Side-chain changes in a nanobody directed at Sphingobium SdhE

A methionine at the end of a helix lay within the site addressed on the target, the FAD assembly factor SdhE from Sphingobium. The binder was a nanobody (VHH) of 113 residues. All structures and outcomes described here were computed, and none was measured.

Target sequence: MDQDQRLKRLEFRAWHRGTREADYLMGGFFDAHAPRWGEAEIAWFERLLEEDDVDIMAWAMDMQPVPQAFDGPLMQAMQVLDYVPLPGSPESRKH

Starting nanobody sequence: QVQLQESGGGLVQAGGSLRLSCAASGNTFDIYQMGWYRQAPGKEREFVAAIANVGLTVYADSVKGRFTISRDNAKNTVYLQMNSLKPEDTAVYYCASRRKDYWGQGTQVTVSS

This is the structural model for those sequences.
């Protein structure tokens, strides 16, 4: 699967987590950061989205320890939370 | 430094409701994310819910749909509205700052059958 196909699949997975909050965190992060990703970043995010959403969100909010497997520059960027859409926005999931 | 003070605990019958408060003071960055944890006798302290400064929330599966976390940034206070309480919710509830560097003293919640 080439990187464009992987990115399209990641976009879908990030925006379809099953709750608005998880969609906003993971989908918002993808939209803001994925344009600059290479192979290592794409692979990191593919692995991250296999984890439970409660765990991912607690790591990103710095309320539970980040596992060594996910610690690093991308998790640090995720922890900034400046890409999360405003609560209650009617914005569709990537339209 | 951060200081956290929980309040609102008590005894309630199953099916009832309680609202916990956590008043925070101190370093703004350390209280950007705040969370609730609970510890029942003989068990490990477990995550309940967290809220970010921007309003993003996350809940443990065991409390989704029953508990609501919210915050009032003007008062530096975080709330936990607990509805449809069950005996299994009986615990000391602790408020914590991000990275769990600071904890309150805890407030007892007891849910009778």
């Amino acid at each position: 699967m080439d990187q464009d196909q992987r990115l399209k699949r990641l976009e879908f997975r990030a925006w379809h987590r099953g709750t608005r909050e998880a969609d906003y965190l993971m989908g918002g992060f993808f939209d803001a950061h994925a344009p600059r990703w290479g192979e290592a970043e794409i692979a990191w995010f593919e692995r991250l989205l296999e984890e439970d959403d409660v765990d991912i969100m607690a790591w990103a909010m710095d309320m539970q320890p980040v596992p060594q497997a996910f610690d690093g520059p991308l998790m640090q960027a995720m922890q900034v939370l400046d890409y999360v859409p405003l609560p209650g926005s009617p914005e569709s999931r990537k339209h | 430094q951060v200081q956290l003070q929980e309040s609102g605990g008590g005894l309630v019958q199953a099916g009832g409701s309680l609202r916990l408060s956590c008043a925070a003071s101190g370093n703004t960055f350390d209280i950007y994310q705040m969370g609730w944890y609970r510890q029942a006798p003989g068990k490990e302290r477990e995550f309940v819910a967290a809220i970010a400064n921007v309003g993003l929330t996350v809940y443990a599966d065991s409390v989704k749909g029953r508990f609501t976390i919210s915050r009032d940034n003007a008062k530096n206070t975080v709330y936990l509205q607990m509805n449809s309480l069950k005996p299994e919710d009986t615990a000391v509830y602790y408020c914590a700052s991000r990275r769990k560097d600071y904890w309150g003293q805890g407030t007892q919640v007891t849910v009778s059958s």

Numbering runs sequentially along each chain and follows no antibody scheme. The methionine was target Met61, followed in a loop by Asp62 and Met63. In the starting model, the nanobody's CDR2 lay against the helical part of the site, CDR1 reached both methionines, and CDR3 met Asp62. Each design was made from the best one so far, called the parent, and compared with it.

Ala52Thr changed a CDR2 residue of the binder that only grazed target Met61 and Leu81. The predicted interface became much weaker. No reliable pose emerged, so new contacts could not be assigned. Threonine branches next to the backbone and carries a hydroxyl, either of which may have been awkward beside these nonpolar side chains.

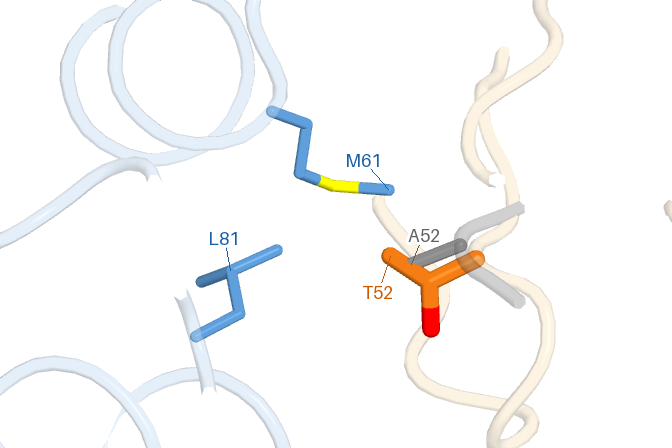
Ala52Thr near target Met61 and Leu81, with the old side chain in gray, the new one in orange and target residues in blue. Here and below, any dashes link polar atoms that lie close in one sampled model; only those that persist from model to model count as bonds in the text.

Val58Gln replaced a CDR2 valine that rested against the target's Val54, Met57 and Met61. Predicted binding strength was far below that of the parent, and the complex could not be modelled with confidence. A longer, polar side chain probably suited this hydrophobic helix face poorly, since burying an amide is costly without hydrogen-bond partners.

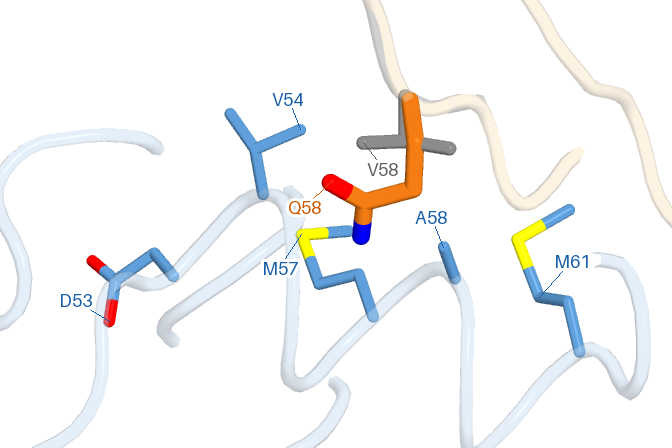
Val58Gln, laid onto the parent's pose, with target Asp53, Val54, Met57, Ala58 and Met61.

Leu56Gly removed a CDR2 side chain that spanned target Glu21, Leu25, Met57 and Met61. The change was predicted to destabilize the complex severely, and no dependable placement was found. Glycine presumably left the leucine's hydrophobic seat empty, and it may also have loosened the loop.

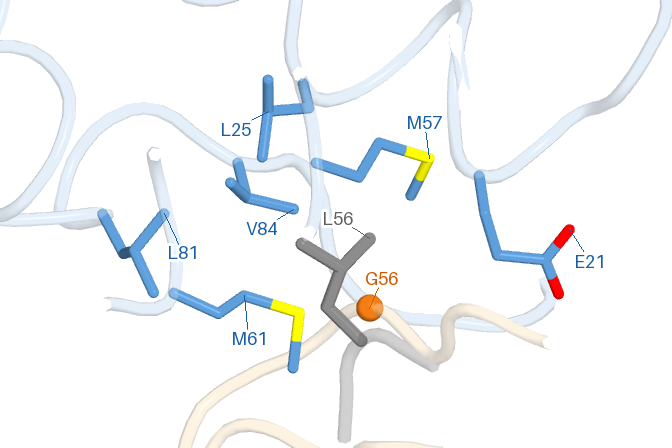
Leu56Gly, laid onto the parent's pose, with target Glu21, Leu25, Met57, Met61, Leu81 and Val84.

Gln33Ala shortened a CDR1 residue that touched target Met61 and Met63 and formed a hydrogen bond with the Met61 backbone. It was computed to be favorable for binding, and this design became the parent. Alanine gave up the hydrogen bond but still touched both methionines, and binder Ala52 settled against Met61. The smaller side chain may have allowed a closer fit that outweighed the lost bond.

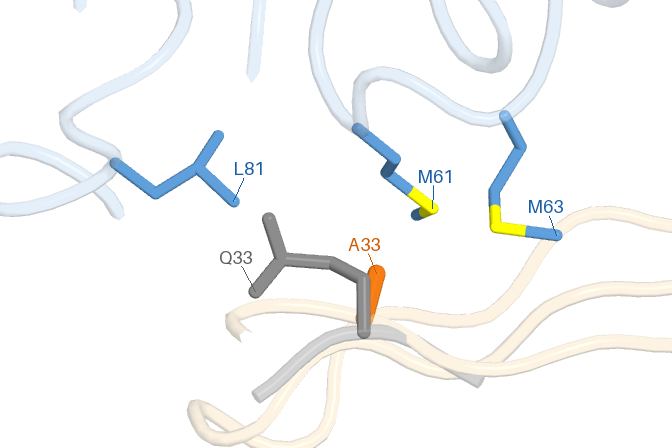
Gln33Ala with target Met61, Met63 and Leu81.

Arg99Ser altered a CDR3 arginine that, in this parent, formed a salt bridge with target Asp62. The modelled interface grew stronger, and the change was carried forward alongside Ala33. Ser99 made a backbone-to-backbone hydrogen bond with Asp62 and touched Met63, while binder framework residue Phe47 gained contact with target Gln64. A compact residue probably let the two backbones pair more readily, and neighboring Arg98 remained available to balance the aspartate's charge.

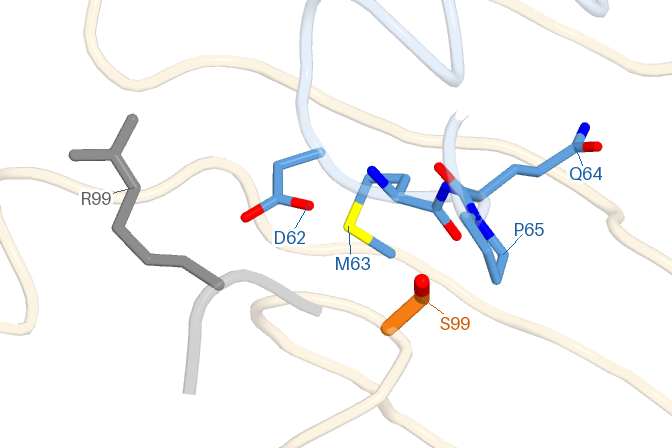
Arg99Ser, with the old binder laid onto the new pose, beside target Asp62, Met63, Gln64 and Pro65.

Ala33Val enlarged the CDR1 alanine that sat against target Met61 and Met63. Binding was expected to be much weaker than for the parent. Valine touched the same methionines, binder Tyr37 gained packing against Met63, and binder Arg98 formed a hydrogen bond with the backbone of target Gln79. However, binder Phe47 lost the target's Val54. The branched side chain may have shifted the nanobody out of its close fit.

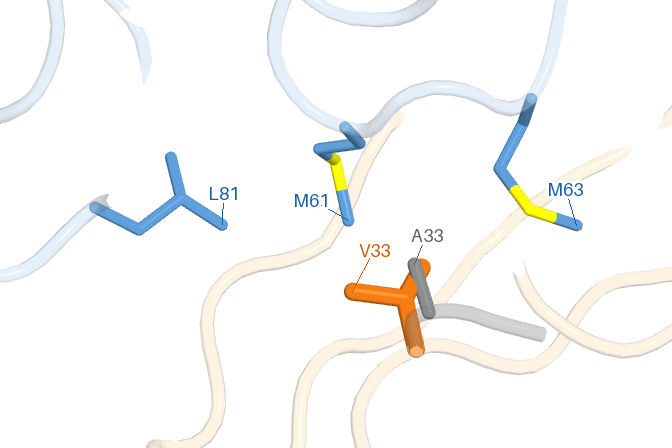
Ala33Val with target Met61, Met63 and Leu81.

Val54Phe changed the binder's own Val54, a CDR2 residue with no consistent target contact. The calculation indicated a greatly destabilized complex and gave no trustworthy pose. The contacts did not explain this result, although the ring may have crowded the nearby target surface or disturbed CDR2.

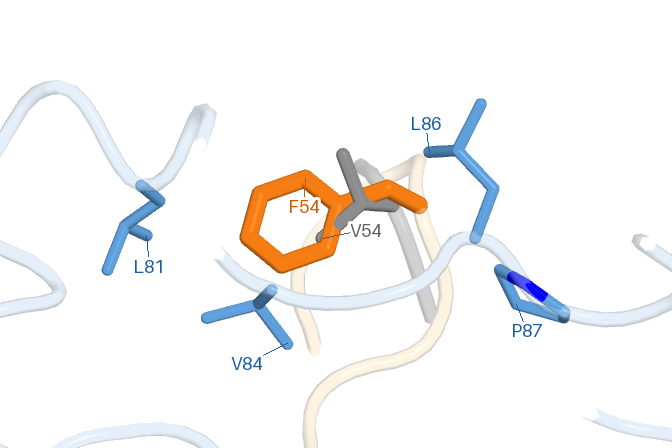
Binder Val54Phe with target Leu81, Val84, Leu86 and Pro87.

Val58Trp put a large aromatic residue in place of the valine lying on the target's Val54, Met57 and Met61. This was predicted to be highly unfavorable for binding. Tryptophan reached target Glu21, Met57, Met61 and Met63, and binder Tyr32 picked up target Val80. Meanwhile, binder Ala33 lost Met63, and Phe47 lost target Val54 and Gln64. The ring apparently displaced the surrounding interface. Together with the glutamine result, this suggested that position 58 needed a compact nonpolar side chain.

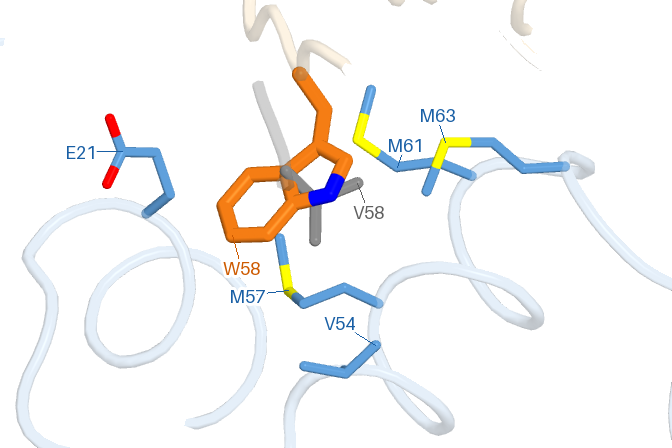
Val58Trp with target Glu21, Val54, Met57, Met61 and Met63.

Leu56Phe exchanged the leucine that, in this parent, contacted target Glu21, Leu25, Met57, Met61 and Val84. The computed interface weakened sharply, and the binder's placement was uncertain. Phenylalanine is also hydrophobic, so its larger, flat ring was the likely difficulty. With glycine faring badly as well, the position seemed to require a particular size and shape.

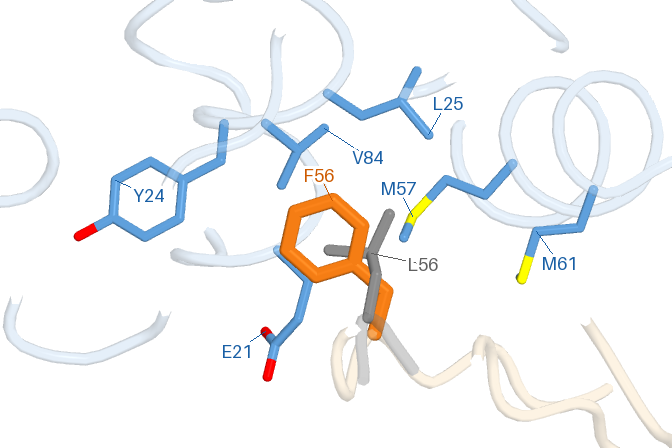
Leu56Phe with target Glu21, Tyr24, Leu25, Met57, Met61 and Val84.

Ser99Val replaced the CDR3 serine that paired with the backbone of target Asp62 and touched Met63. Predicted binding strength was about level with the parent, and serine was retained. Valine preserved the backbone hydrogen bond and lay against target Met63, Gln64 and Pro65, but binder Ala33 lost Met63. The gain and loss may have offset each other, and the serine hydroxyl appeared dispensable.

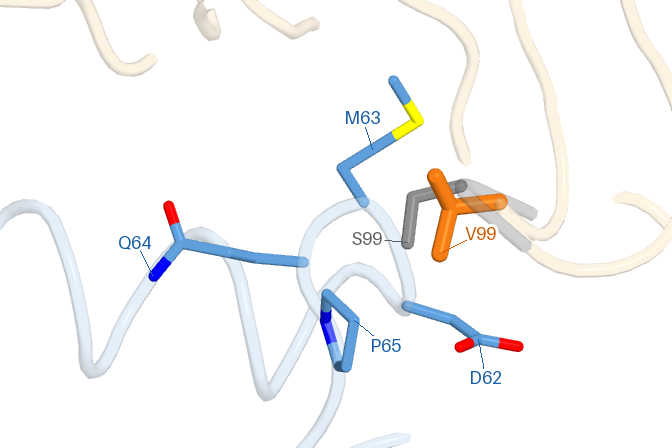
Ser99Val with target Asp62, Met63, Gln64 and Pro65.

Lys100Leu changed a CDR3 lysine that had no lasting contact with the target. It was predicted to stabilize the complex, and the design became the parent, now carrying Ala33, Ser99 and Leu100. Leucine nestled against target Met63 and Pro65. The benefit probably came from covering this nonpolar patch, which offered little to a flexible, charged side chain.

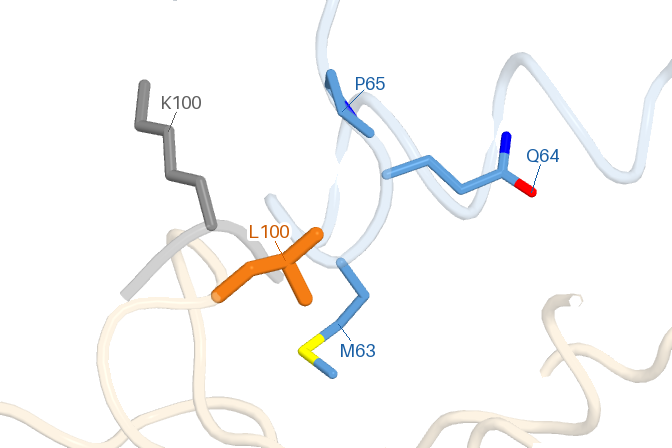
Lys100Leu with target Met63, Gln64 and Pro65.

Ala52Thr was then tried on this parent, where the alanine again only brushed target Met61 and Leu81. The change was computed to be very unfavorable for binding. This time a pose was obtained, with threonine lying against Met61, but that contact did not account for the decline. The agreement between two backgrounds suggested that the alanine's light touch reflected a narrow gap with little room to spare.

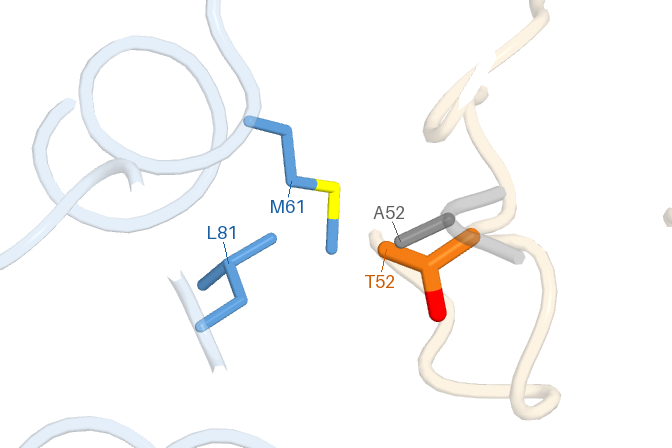
Ala52Thr in the later parent, with target Met61 and Leu81.

Ala33Ile introduced a longer branched residue where alanine met target Met61 and Met63. The predicted interface became far weaker. Isoleucine kept both methionines and reached target Leu81. Elsewhere, binder Phe47 lost target Val54, Arg98 lost its salt bridge with Asp62, and Leu100 lost Pro65. Alanine had thus outperformed glutamine, valine and isoleucine, consistent with extra bulk here pushing other parts of the binder away.

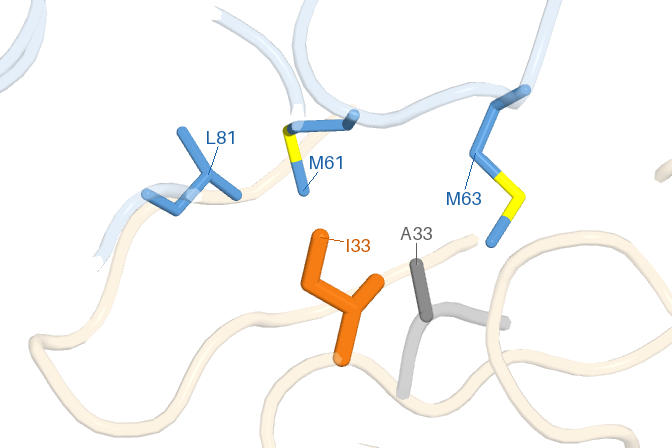
Ala33Ile with target Met61, Met63 and Leu81.

Leu100Trp enlarged the CDR3 residue that covered target Met63 and Pro65. Binding was expected to be weaker than for the parent. Tryptophan made only glancing contact with Met63, and binder Phe47 lost target Ala58 and Gln64. In exchange, binder Leu56 reached target Val84, and Arg98 and Ser99 gained hydrogen bonds to the backbones of Asp62 and Gln64, respectively. The indole was probably too large to sit on the patch as leucine had.

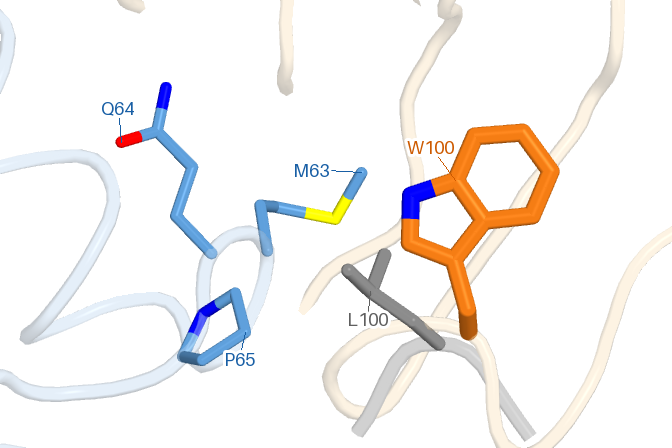
Leu100Trp with target Met63, Gln64 and Pro65.

Ser99His replaced a serine that, in this parent, was hydrogen-bonded to target Asp62 through both backbone and side-chain atoms. The change was predicted to destabilize the complex. Histidine kept the backbone pairing and a further hydrogen bond, and it leaned on Asp62, but another bond from the binder backbone to that residue disappeared. Since serine and valine had been comparable, while arginine and histidine each trailed serine, small size probably mattered more than polarity.

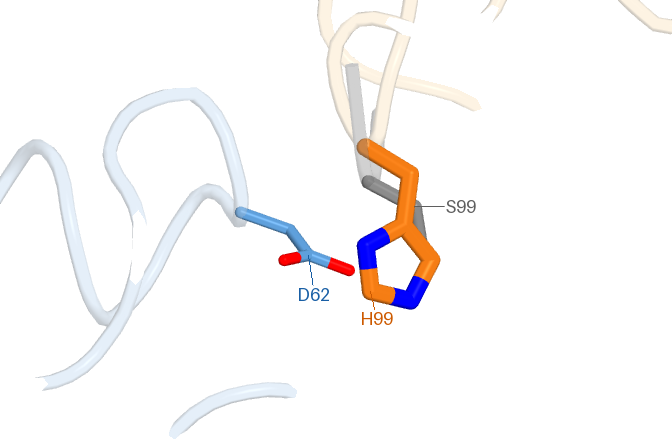
Ser99His with target Asp62.

Leu56Ala trimmed the CDR2 leucine resting on target Glu21, Leu25, Met57 and Met61. In the model, it was strongly unfavorable for binding. Alanine scarcely reached Met61, binder Phe47 lost target Val54 and Ala58, and Leu100 lost Pro65. These distant losses suggested that leucine helped position the whole nanobody, a role that glycine, alanine and phenylalanine had all been unable to fill.

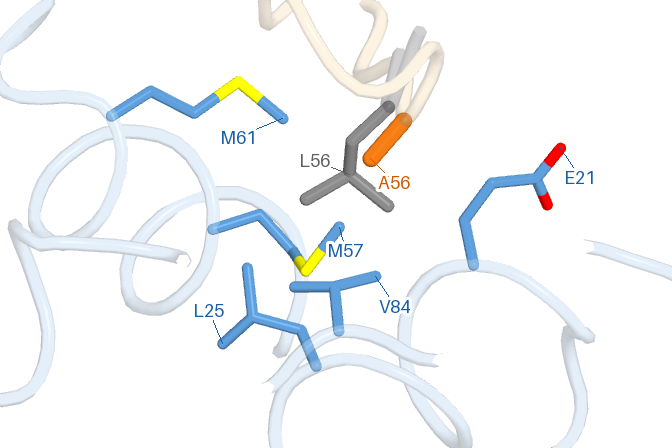
Leu56Ala with target Glu21, Leu25, Met57, Met61 and Val84.

The best design overall was Gln33Ala/Arg99Ser/Lys100Leu. It was predicted to bind far better than the starting nanobody, and its interface was modelled with confidence.

Final nanobody sequence: QVQLQESGGGLVQAGGSLRLSCAASGNTFDIYAMGWYRQAPGKEREFVAAIANVGLTVYADSVKGRFTISRDNAKNTVYLQMNSLKPEDTAVYYCASRSLDYWGQGTQVTVSS

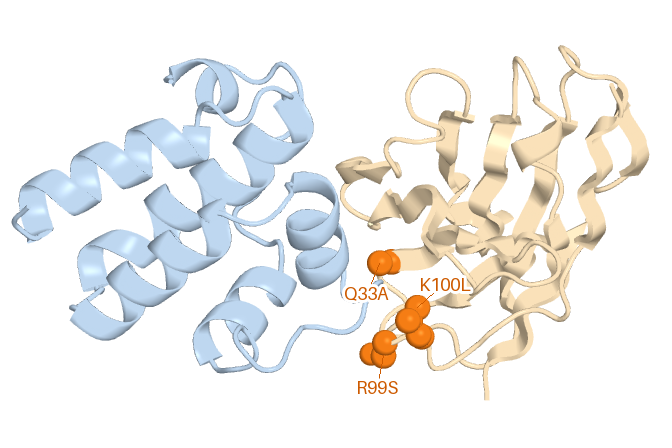
The whole final complex, with the target in pale blue, the binder in pale orange and the side chains that differ from the start as orange spheres.

The predictions favored a close, largely hydrophobic fit around target Met61 and Met63. Binder Leu56 and Val58 covered the helical face that included Met57 and Met61, and medium-sized aliphatic side chains suited them best. Alanine was preferred at binder positions 33 and 52. In CDR3, the models favored a compact serine or valine at position 99, paired with the backbone of target Asp62, and leucine at position 100, over target Met63 and Pro65. Several supporting binder residues were never varied: Arg98 formed a salt bridge with Asp62, Tyr37 bonded to the Met63 backbone, Ala50 touched Met63, Tyr32 touched Leu81, and Phe47 lay on target Val54, Ala58 and Gln64.

The predictions argued against added bulk at binder positions 33 and 52, against shrinking Leu56, and against glutamine at 58 or long, charged side chains at 99 and 100. Aromatic replacements were disfavored wherever tried, at binder positions 54, 56, 58, 99 and 100. In these models, the target was best served by side chains just large enough to cover its nonpolar patches without displacing neighboring contacts.